The surface in question lies on an HMG box domain-containing protein from Diversispora. It is a patch of helices and adjoining loops, where hydrophobic side chains sit among polar and charged ones. The binder is an antibody Fv. All structures and outcomes here are model predictions, and experiments could show something different.

Target sequence: MDLQTRANNLLINLNIHPPPNIENVINSKNFKKSSRRHGNYTGFKLLRFNVANKSKLLGENNPFIISKISNFLWENSTKREKSEYIDLAKRIKALLRNKKMTIP

Starting binder: VH: QVQLVESGPEMRKPGESLKISCKTSGYTFGDFYVAWVRQLPGKGLQWMGIIDPDDSKPRYHPSVQGHVTMSTDSSLTTAYLQWSSLKASDTGIYYCARTNFGKPKEKGRQSWGQGTLVTVSS VL: DIQLTQSPDSLAVSLGERATINCKSSQSDEDDLSILLMIAWYQHKSGQPPKLLFFWGSNRASGVSDRFSGSGSGTDFTLTIDNLQAEDVALYYCQHLGARSSNFGQGTKLEIK

Predicted starting complex, target first:
């Protein structure tokens, strides 16, 4: 099965709006590994994270496919849909900053 | 049931203004783009642009940029296409459509208005 | 922007025979969507809005006869109509389904021979 067919099949089966709740994100194993880098959390990065997780559950692990699907889904998301991911990113940043401030 | 109902046919002279409408129902207006597509006499379908109902900034095809204005009114669940100064070359049929192929749960679901005939002649 | 070129511009096919319409897309050096180059197909009859036939290459829209098939990959896509019927006389368009622009091909006129 070629890459374009795999990508199209993934698009048919993915449901990534609305974003996952904050607890499911911050407690996931994959997020905890990525948060070690303390990268800039953007709405797009959280959408890509959700795409990657759901794609793996559907049996797709190819990072090239996941990246292209994520770009496509973000570019085709409405302002409201993007704002939900952007707001989630803001909430995660605030939560992580608050944990740093409260850890002895 | 998703429906898009366009305003009726319009006859105008060059230089006149016009605003046509696309009244939507059967779905949450803010969740989907509205696209405008036209067919000029003897020509094929031309994508004119899209507007996100929650976004104040529509995206236009270069051939109509600066000539038309797309807008929405969320309280009326209505999209608009507007000219401040019509040209004879604007004569054609104008369709609105709800489409967002980036939403997996709405896979291939499109709904089209019936078309608005706009005639611009001396 | 993705540009679409259809071939032929018109064709005449006998009733009951197969019609084949091709669509070739450009590849933009600015467009990182080559793997996701998404083609939709439309039938457009006079006095009606366009009717979606296929989306994302080969995915059939609801209510479209199984005599129609969409295929292809990369930059080359094909709409095939088997057992041609009189009601299939129409203009046919491919469209690139882009995030911010969605250009149509120039159209193909299908007639009965």
């Amino acid at each position: 099965m070629d890459l374009q067919t795999r990508a199209n099949n993934l698009l048919i089966n993915l449901n990534i709006h609305p974003p996952p709740n904050i607890e499911n994100v911050i407690n996931s194993k994959n997020f905890k590994k990525s948060s070690r880098r303390h990268g800039n959390y953007t709405g797009f990065k959280l959408l890509r994270f959700n795409v990657a997780n759901k794609s793996k559950l559907l049996g797709e692990n190819n990072p090239f496919i996941i990246s292209k699907i994520s770009n496509f889904l973000w570019e085709n998301s409405t302002k409201r849909e993007k704002s939900e991911y952007i707001d989630l990113a803001k909430r995660i940043k605030a939560l992580l900053r608050n944990k740093k401030m409260t850890i002895p | 049931q998703v429906q898009l109902v366009e305003s009726g046919p319009e006859m105008r002279k060059p230089g006149e203004s016009l605003k046509i409408s696309c009244k939507t129902s059967g779905y949450t207006f803010g969740d989907f783009y509205v696209a405008w597509v036209r067919q000029l006499p003897g020509k094929g379908l031309q994508w004119m642009g899209i507007i996100d109902p929650d976004d104040s900034k529509p995206r236009y095809h270069p051939s109509v940029q600066g000539h038309v204005t797309m807008s929405t009114d969320s309280s009326l669940t209505t999209a608009y296409l507007q000219w401040s100064s019509l040209k004879a070359s604007d004569t054609g049929i104008y369709y609105c459509a709800r489409t967002n192929f980036g939403k997996p749960k709405e896979k291939g679901r499109q709904s089209w208005g019936q078309g608005t005939l706009v005639t611009v002649s001396s | 922007d993705i540009q679409l070129t259809q071939s032929p511009d018109s064709l005449a096919v006998s009733l009951g025979e197969r019609a084949t319409i091709n669509c070739k897309s450009s590849q933009s050096d600015e467009d990182d969507l080559s793997i996701l180059l998404m083609i939709a197909w439309y039938q457009h009859k006079s006095g009606q809005p366009p009717k979606l036939l296929f989306f994302w290459g080969s995915n059939r829209a609801s209510g479209v006869s199984d005599r129609f098939s969409g295929s292809g990959s990369g930059t080359d896509f094909t709409l095939t109509i088997d057992n041609l019927q009189a009601e299939d006389v129409a203009l046919y368009y491919c469209q690139h389904l882009g995030a911010r622009s969605s250009n149509f091909g120039q159209g193909t006129k299908l007639e009965i021979k």

H: and L: mark the binder's heavy and light chains, and residues without a prefix belong to the target. Numbering is sequential along each chain. Each variant is built on, and compared with, the best design so far, called the reference.

## Variant 1

Problem. The starting binder has no reliable pose, so its contacts are unknown. Imagine it with H:F101Y in CDR-H3 and L:I35V in CDR-L1. How would its affinity compare?

Solution. Predicted affinity is lower. The pose stays uncertain, so neither the added hydroxyl nor the trimmed side chain can be blamed.

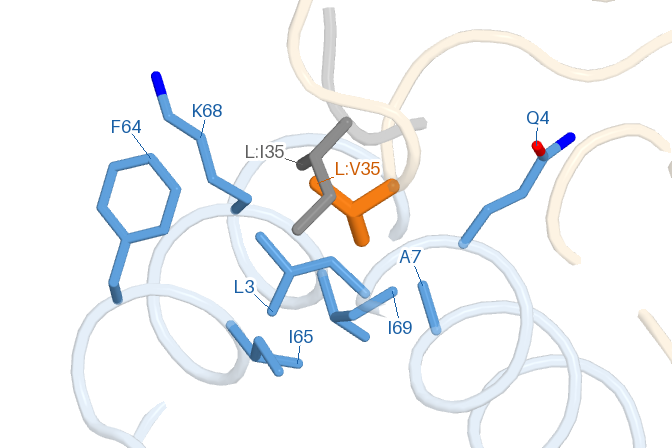
L:I35V (old side chain gray, new orange) is shown with target residues in blue, including Ala7 and Lys68. Throughout, dashed lines are the polar contacts of just the one model drawn; the text follows the consensus of the predictions, so the two can differ.

## Variant 2

Problem. H:F32A removes a ring from CDR-H1, and H:K103E reverses a charge in CDR-H3. Neither old residue has a known partner. Is the pair harmful or helpful?

Solution. Harmful, the prediction suggests. No dependable pose emerges to explain why.

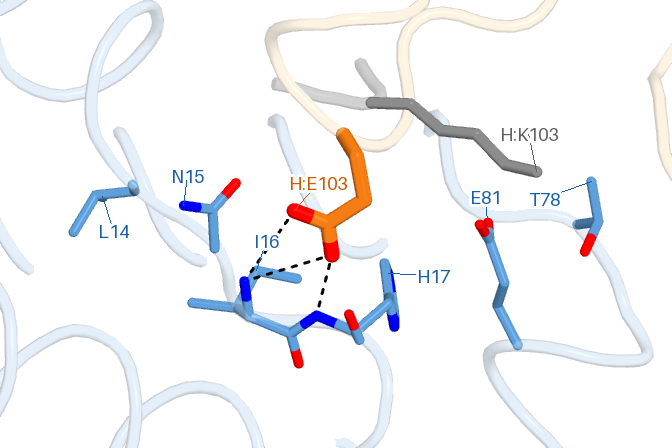
H:K103E is shown with His17, Thr78 and Glu81.

## Variant 3

Problem. L:L36S makes a CDR-L1 leucine, also without known contacts, small and polar. Does this variant outperform the reference?

Solution. No, it is predicted to underperform. Its placement on the target remains unresolved, as does the cause.

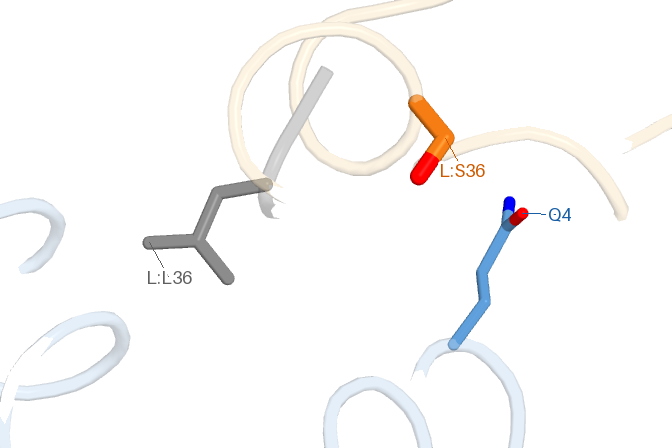
L:L36S is shown with Gln4, the old binder laid onto the new pose.

## Variant 4

Problem. H:D55A removes a CDR-H2 charge, and L:F55W enlarges a framework ring. Neither site has established contacts. Should the pair enhance or reduce affinity?

Solution. It is expected to reduce affinity, again with no trustworthy pose to interpret. The starting binder remains the reference.

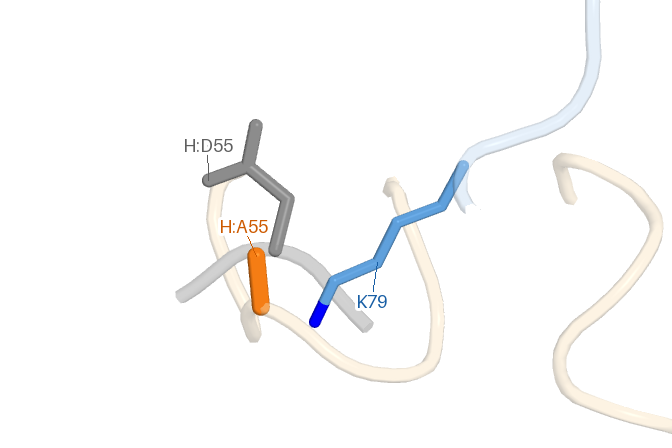
H:D55A is shown with Lys79, the old binder laid onto the new pose.

## Variant 5

Problem. H:K103R changes a CDR-H3 lysine with no assignable contacts while keeping its positive charge. Does it improve recognition?

Solution. Yes, predicted recognition improves greatly, and this becomes the reference. A credible pose appears, with H:Arg103 lying against His17 and forming a salt bridge to Glu81. Arginine's longer reach and flat guanidinium group probably suit this pair better than lysine's amine does.

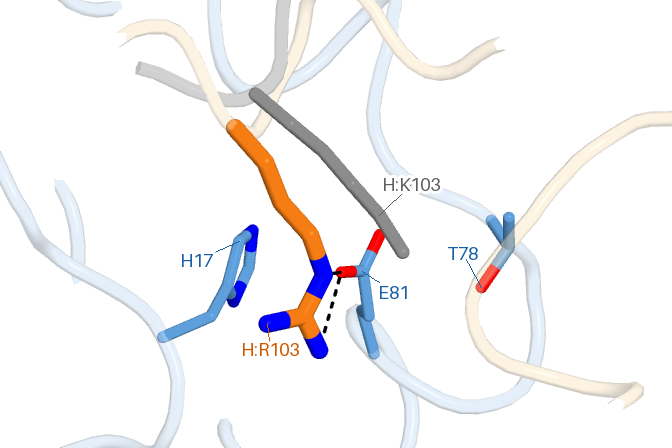
H:K103R is shown with His17, Thr78 and Glu81.

## Variant 6

Problem. H:Pro104 in CDR-H3 nestles against the hydrophobic Leu11, Ile12 and Leu73. Is the binder worse after H:P104Y?

Solution. Yes, it is predicted to bind much worse. The tyrosine finds no stable contact, and hydrogen bonds from H:Gly30 to Thr78 and H:Tyr33 to Asn76 disappear. New contacts, including a salt bridge from H:Asp54 to Arg80, do not compensate. Compact, rigid proline likely fits the patch and shapes the loop in ways tyrosine cannot.

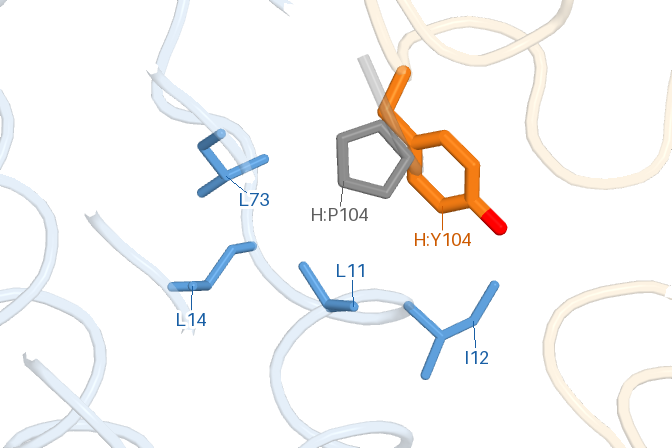
H:P104Y is shown with Leu11, Ile12, Leu14 and Leu73.

## Variant 7

Problem. L:Ile35 in CDR-L1 rests on Ala7 and Lys68. How would affinity compare with L:I35P as the only change?

Solution. Predicted affinity is far lower, and the pose becomes unreliable. Proline removes a backbone NH and restricts the chain, so it may distort the loop as well as give up isoleucine's packing.

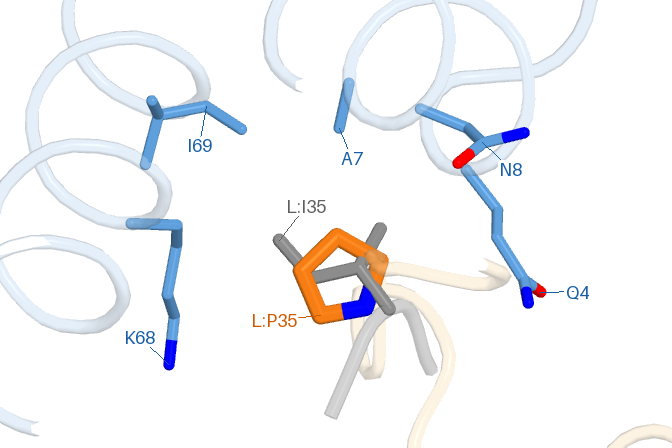
L:I35P is shown with Gln4, Ala7, Asn8 and Lys68.

## Variant 8

Problem. In CDR-H3, H:Phe101 lies against Phe72 and Asn76, while H:Gly102 only grazes Ile16, His17, Leu73, Asn76 and Ser77. Are H:F101L and H:G102T together harmful or helpful?

Solution. Helpful, by prediction, and both enter the reference. H:Leu101 keeps only the Asn76 contact, but H:Thr102 packs against Leu73 and Asn76 and hydrogen-bonds to Glu81. H:Pro104 trades Leu11 and Leu73 for Leu14, and L:Arg100 gains a salt bridge to Glu75. Threonine plausibly fills space that glycine leaves empty, though this variant cannot divide the credit between the mutations.

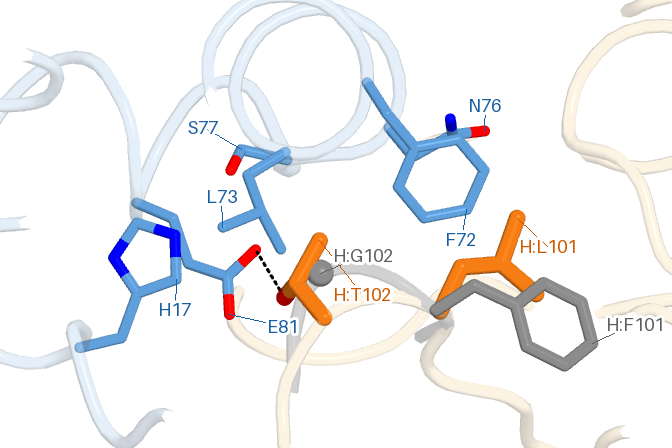
H:G102T and H:F101L are shown with Phe72, Leu73, Asn76 and Glu81.

## Variant 9

Problem. H:Gly30 in CDR-H1 hydrogen-bonds to Thr78 through its backbone. Does the H:G30E variant outperform the reference?

Solution. No, it underperforms in the model. The glutamate keeps that bond and leans on Arg80 without forming a salt bridge. Across the interface, L:Ala99 loses its hydrogen bond to Asn76 and L:Arg100 its bridge to Glu75, while other packing appears. These mixed changes offer no clear explanation, though the loop may prefer glycine's flexibility.

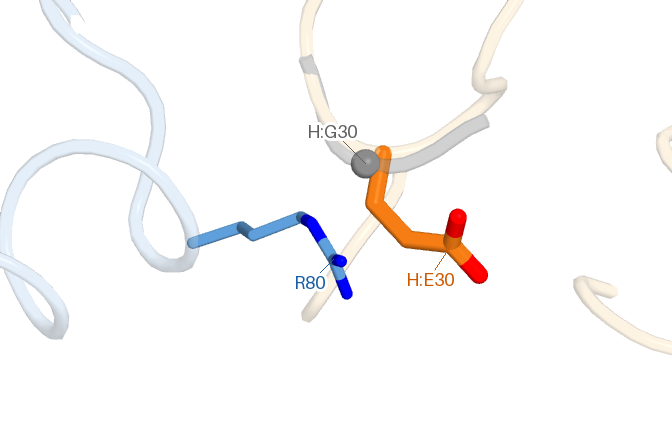
H:G30E is shown with Arg80.

## Variant 10

Problem. H:Asp52 in CDR-H2 touches Thr78 and hydrogen-bonds to the Lys79 backbone. H:Thr102 contacts Leu73, Asn76 and Glu81. Should H:D52F with H:T102I enhance or reduce affinity?

Solution. A large reduction is expected, and the model no longer settles on a pose. Both mutations replace a hydrogen-bonding side chain with a larger hydrophobic one, which could crowd the site and leave polar target groups unpaired. Either may be responsible.

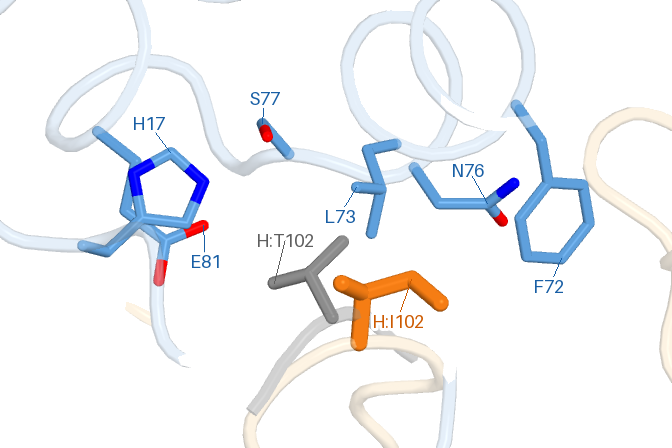
H:T102I is shown with Leu73, Asn76, Ser77 and Glu81.

## Variant 11

Problem. H:Asp54 in CDR-H2 sits against Lys79, and L:Leu33 in CDR-L1 against Lys68. Do H:D54I and L:L33D improve recognition?

Solution. No, predicted recognition is essentially unaffected, and the reference stays. L:Asp33 forms a salt bridge with Lys68, while H:Ile54 just brushes Arg80. H:Arg59 gains a hydrogen bond to the Glu75 backbone, but H:Tyr33 and L:Ala99 lose theirs to Asn76. Gains and losses may cancel.

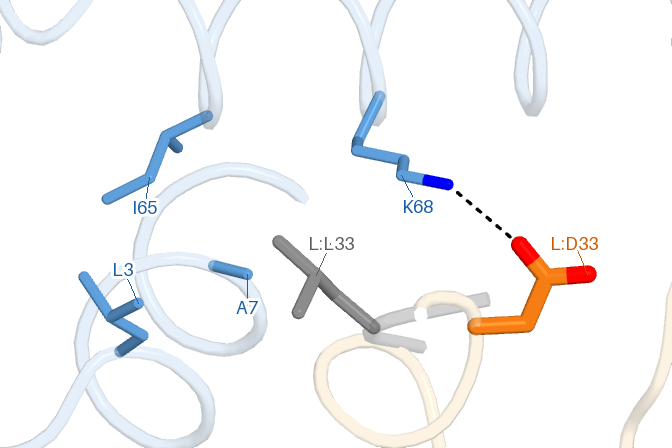
L:L33D is shown with Leu3, Ala7, Ile65 and Lys68.

## Variant 12

Problem. L:Leu37 in CDR-L1 contacts Gln4, and L:Trp56 in CDR-L2 covers Leu11 and Ile12. Is the binder worse after L:L37H and L:W56Y?

Solution. No, it is predicted to bind about the same, and neither mutation is kept. L:His37 only skims Gln4 and Asn8, but L:Tyr56 still covers both hydrophobic residues, suggesting that a smaller aromatic ring suffices. The L:Ala99 bond to Asn76 and the L:Arg100 bridge to Glu75 vanish without evident net cost.

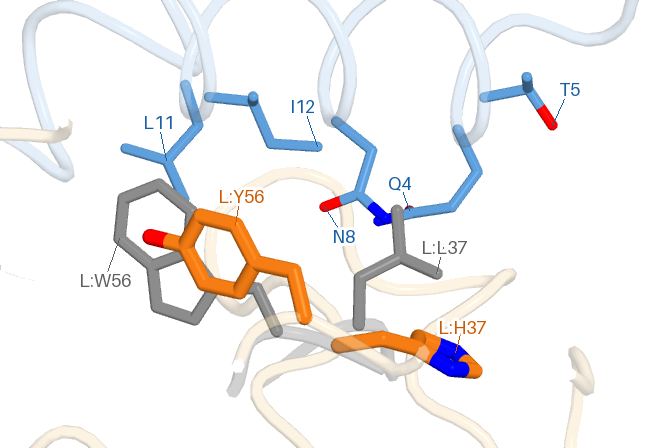
L:W56Y and L:L37H are shown with Gln4, Asn8, Leu11 and Ile12.

## Variant 13

Problem. H:Thr102 packs against Leu73 and Asn76 and hydrogen-bonds to Glu81. How would affinity compare after H:T102V alone?

Solution. Predicted affinity is lower. Valine keeps the packing and adds Ser77, but cannot bond to Glu81. Because the two side chains have nearly the same shape, this points to threonine's hydroxyl as the useful feature. Its loss may also contribute to the result with isoleucine in variant 10.

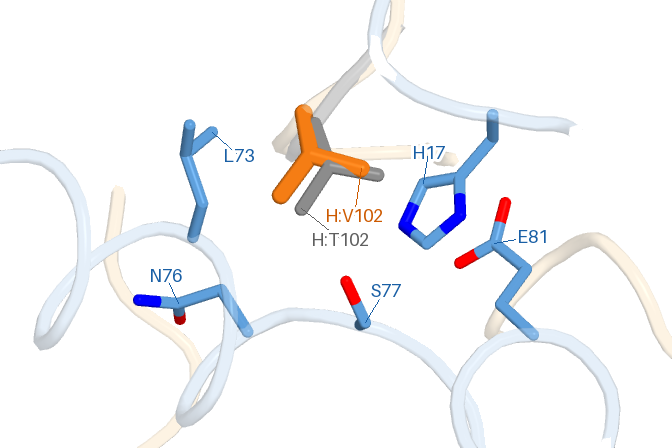
H:T102V is shown with Leu73, Asn76, Ser77 and Glu81.

## Variant 14

Problem. H:Tyr33 in CDR-H1 hydrogen-bonds to the backbone of Asn76 and Ser77 and rests on Asn76 and Thr78. H:Asp52 engages Thr78 and the Lys79 backbone. Are H:Y33F and H:D52Y harmful or helpful?

Solution. Harmful, according to the model. H:Phe33 makes only glancing contact with Asn76, as H:Tyr52 does with Asn76 and Ser77. The backbone hydrogen bonds from both positions are gone, which probably outweighs a new one from H:Arg59 to Asn76. The mutations' separate costs are unknown.

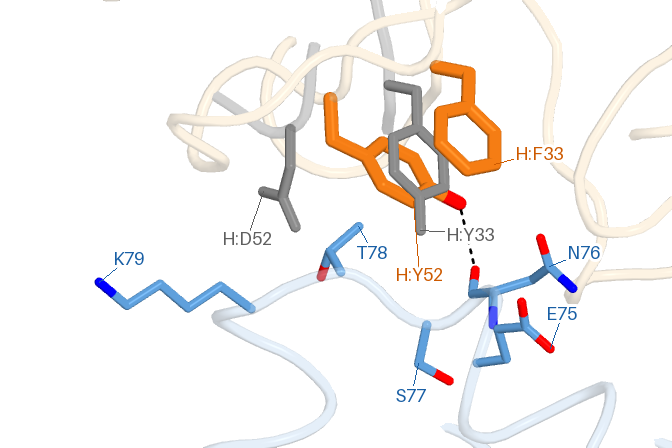
H:Y33F and H:D52Y are shown with Asn76, Ser77, Thr78 and Lys79.

## Variant 15

Problem. H:Asp52 contacts Thr78 and the Lys79 backbone, while L:Asn59 in CDR-L2 touches Ile12. Does a variant with H:D52N and L:N59G outperform the reference?

Solution. No, it is predicted to underperform badly. H:Asn52 preserves both contacts, whereas L:Gly59 loses hold of the target. The L:Ala99 and L:Arg100 interactions also go, but variant 12 tolerates that. The missing charge near Lys79 or the missing Ile12 packing could matter, yet the contacts do not fully explain so large a drop.

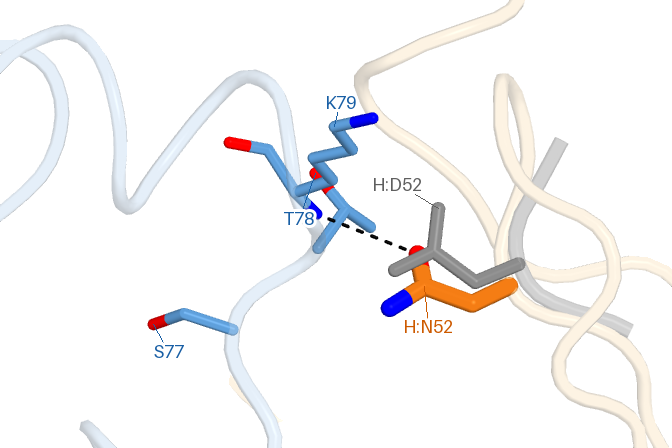
H:D52N is shown with Ser77, Thr78 and Lys79.

## Variant 16

Problem. L:Ala61 in CDR-L2 has no persistent contact with the target. Should L:A61V enhance or reduce affinity?

Solution. Neither is expected, and the reference stays. Valine also remains out of contact, so its extra bulk presumably has nothing to act on.

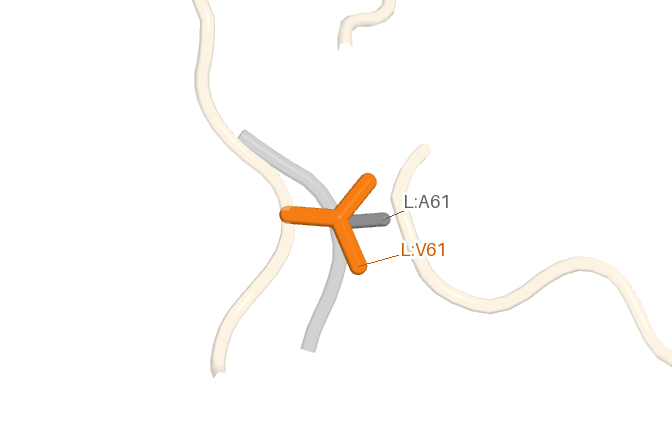
L:A61V is shown, with no target residue near enough to draw.

## What the target wants

The best design is variant 8, carrying H:F101L, H:G102T and H:K103R. It is predicted to bind far better than the starting binder, with a moderately confident interface.

Its sequence: VH: QVQLVESGPEMRKPGESLKISCKTSGYTFGDFYVAWVRQLPGKGLQWMGIIDPDDSKPRYHPSVQGHVTMSTDSSLTTAYLQWSSLKASDTGIYYCARTNLTRPKEKGRQSWGQGTLVTVSS VL: DIQLTQSPDSLAVSLGERATINCKSSQSDEDDLSILLMIAWYQHKSGQPPKLLFFWGSNRASGVSDRFSGSGSGTDFTLTIDNLQAEDVALYYCQHLGARSSNFGQGTKLEIK

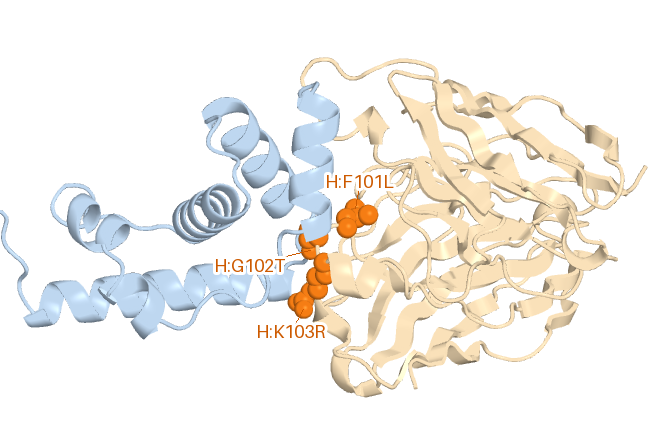
The whole complex is shown with the target pale blue, the binder pale orange and the mutated side chains as orange spheres.

The predictions favor an interface anchored by CDR-H3 around Glu81. They call for arginine at H:103 to form a salt bridge, a small hydroxyl-bearing side chain at H:102 to pack and hydrogen-bond, and proline at H:104 against Ile12, Leu14 and Asn15. Leucine works at H:101, though it is never tested alone.

Along Asn76 to Lys79, the predictions favor keeping H:Gly30 and the backbone-binding side chains of H:Tyr33 and H:Asp52, although the latter two are only ever changed in paired mutations. On the light chain, either tryptophan or tyrosine at L:56 appears able to cover Leu11 and Ile12, and keeping L:Asn59 beside Ile12 is prudent.

The predictions discourage a bulky ring at H:104, proline at L:35, and hydrophobic replacements for the hydrogen-bonding residues. An added salt bridge guarantees nothing, since it must be weighed against what the rest of the interface loses.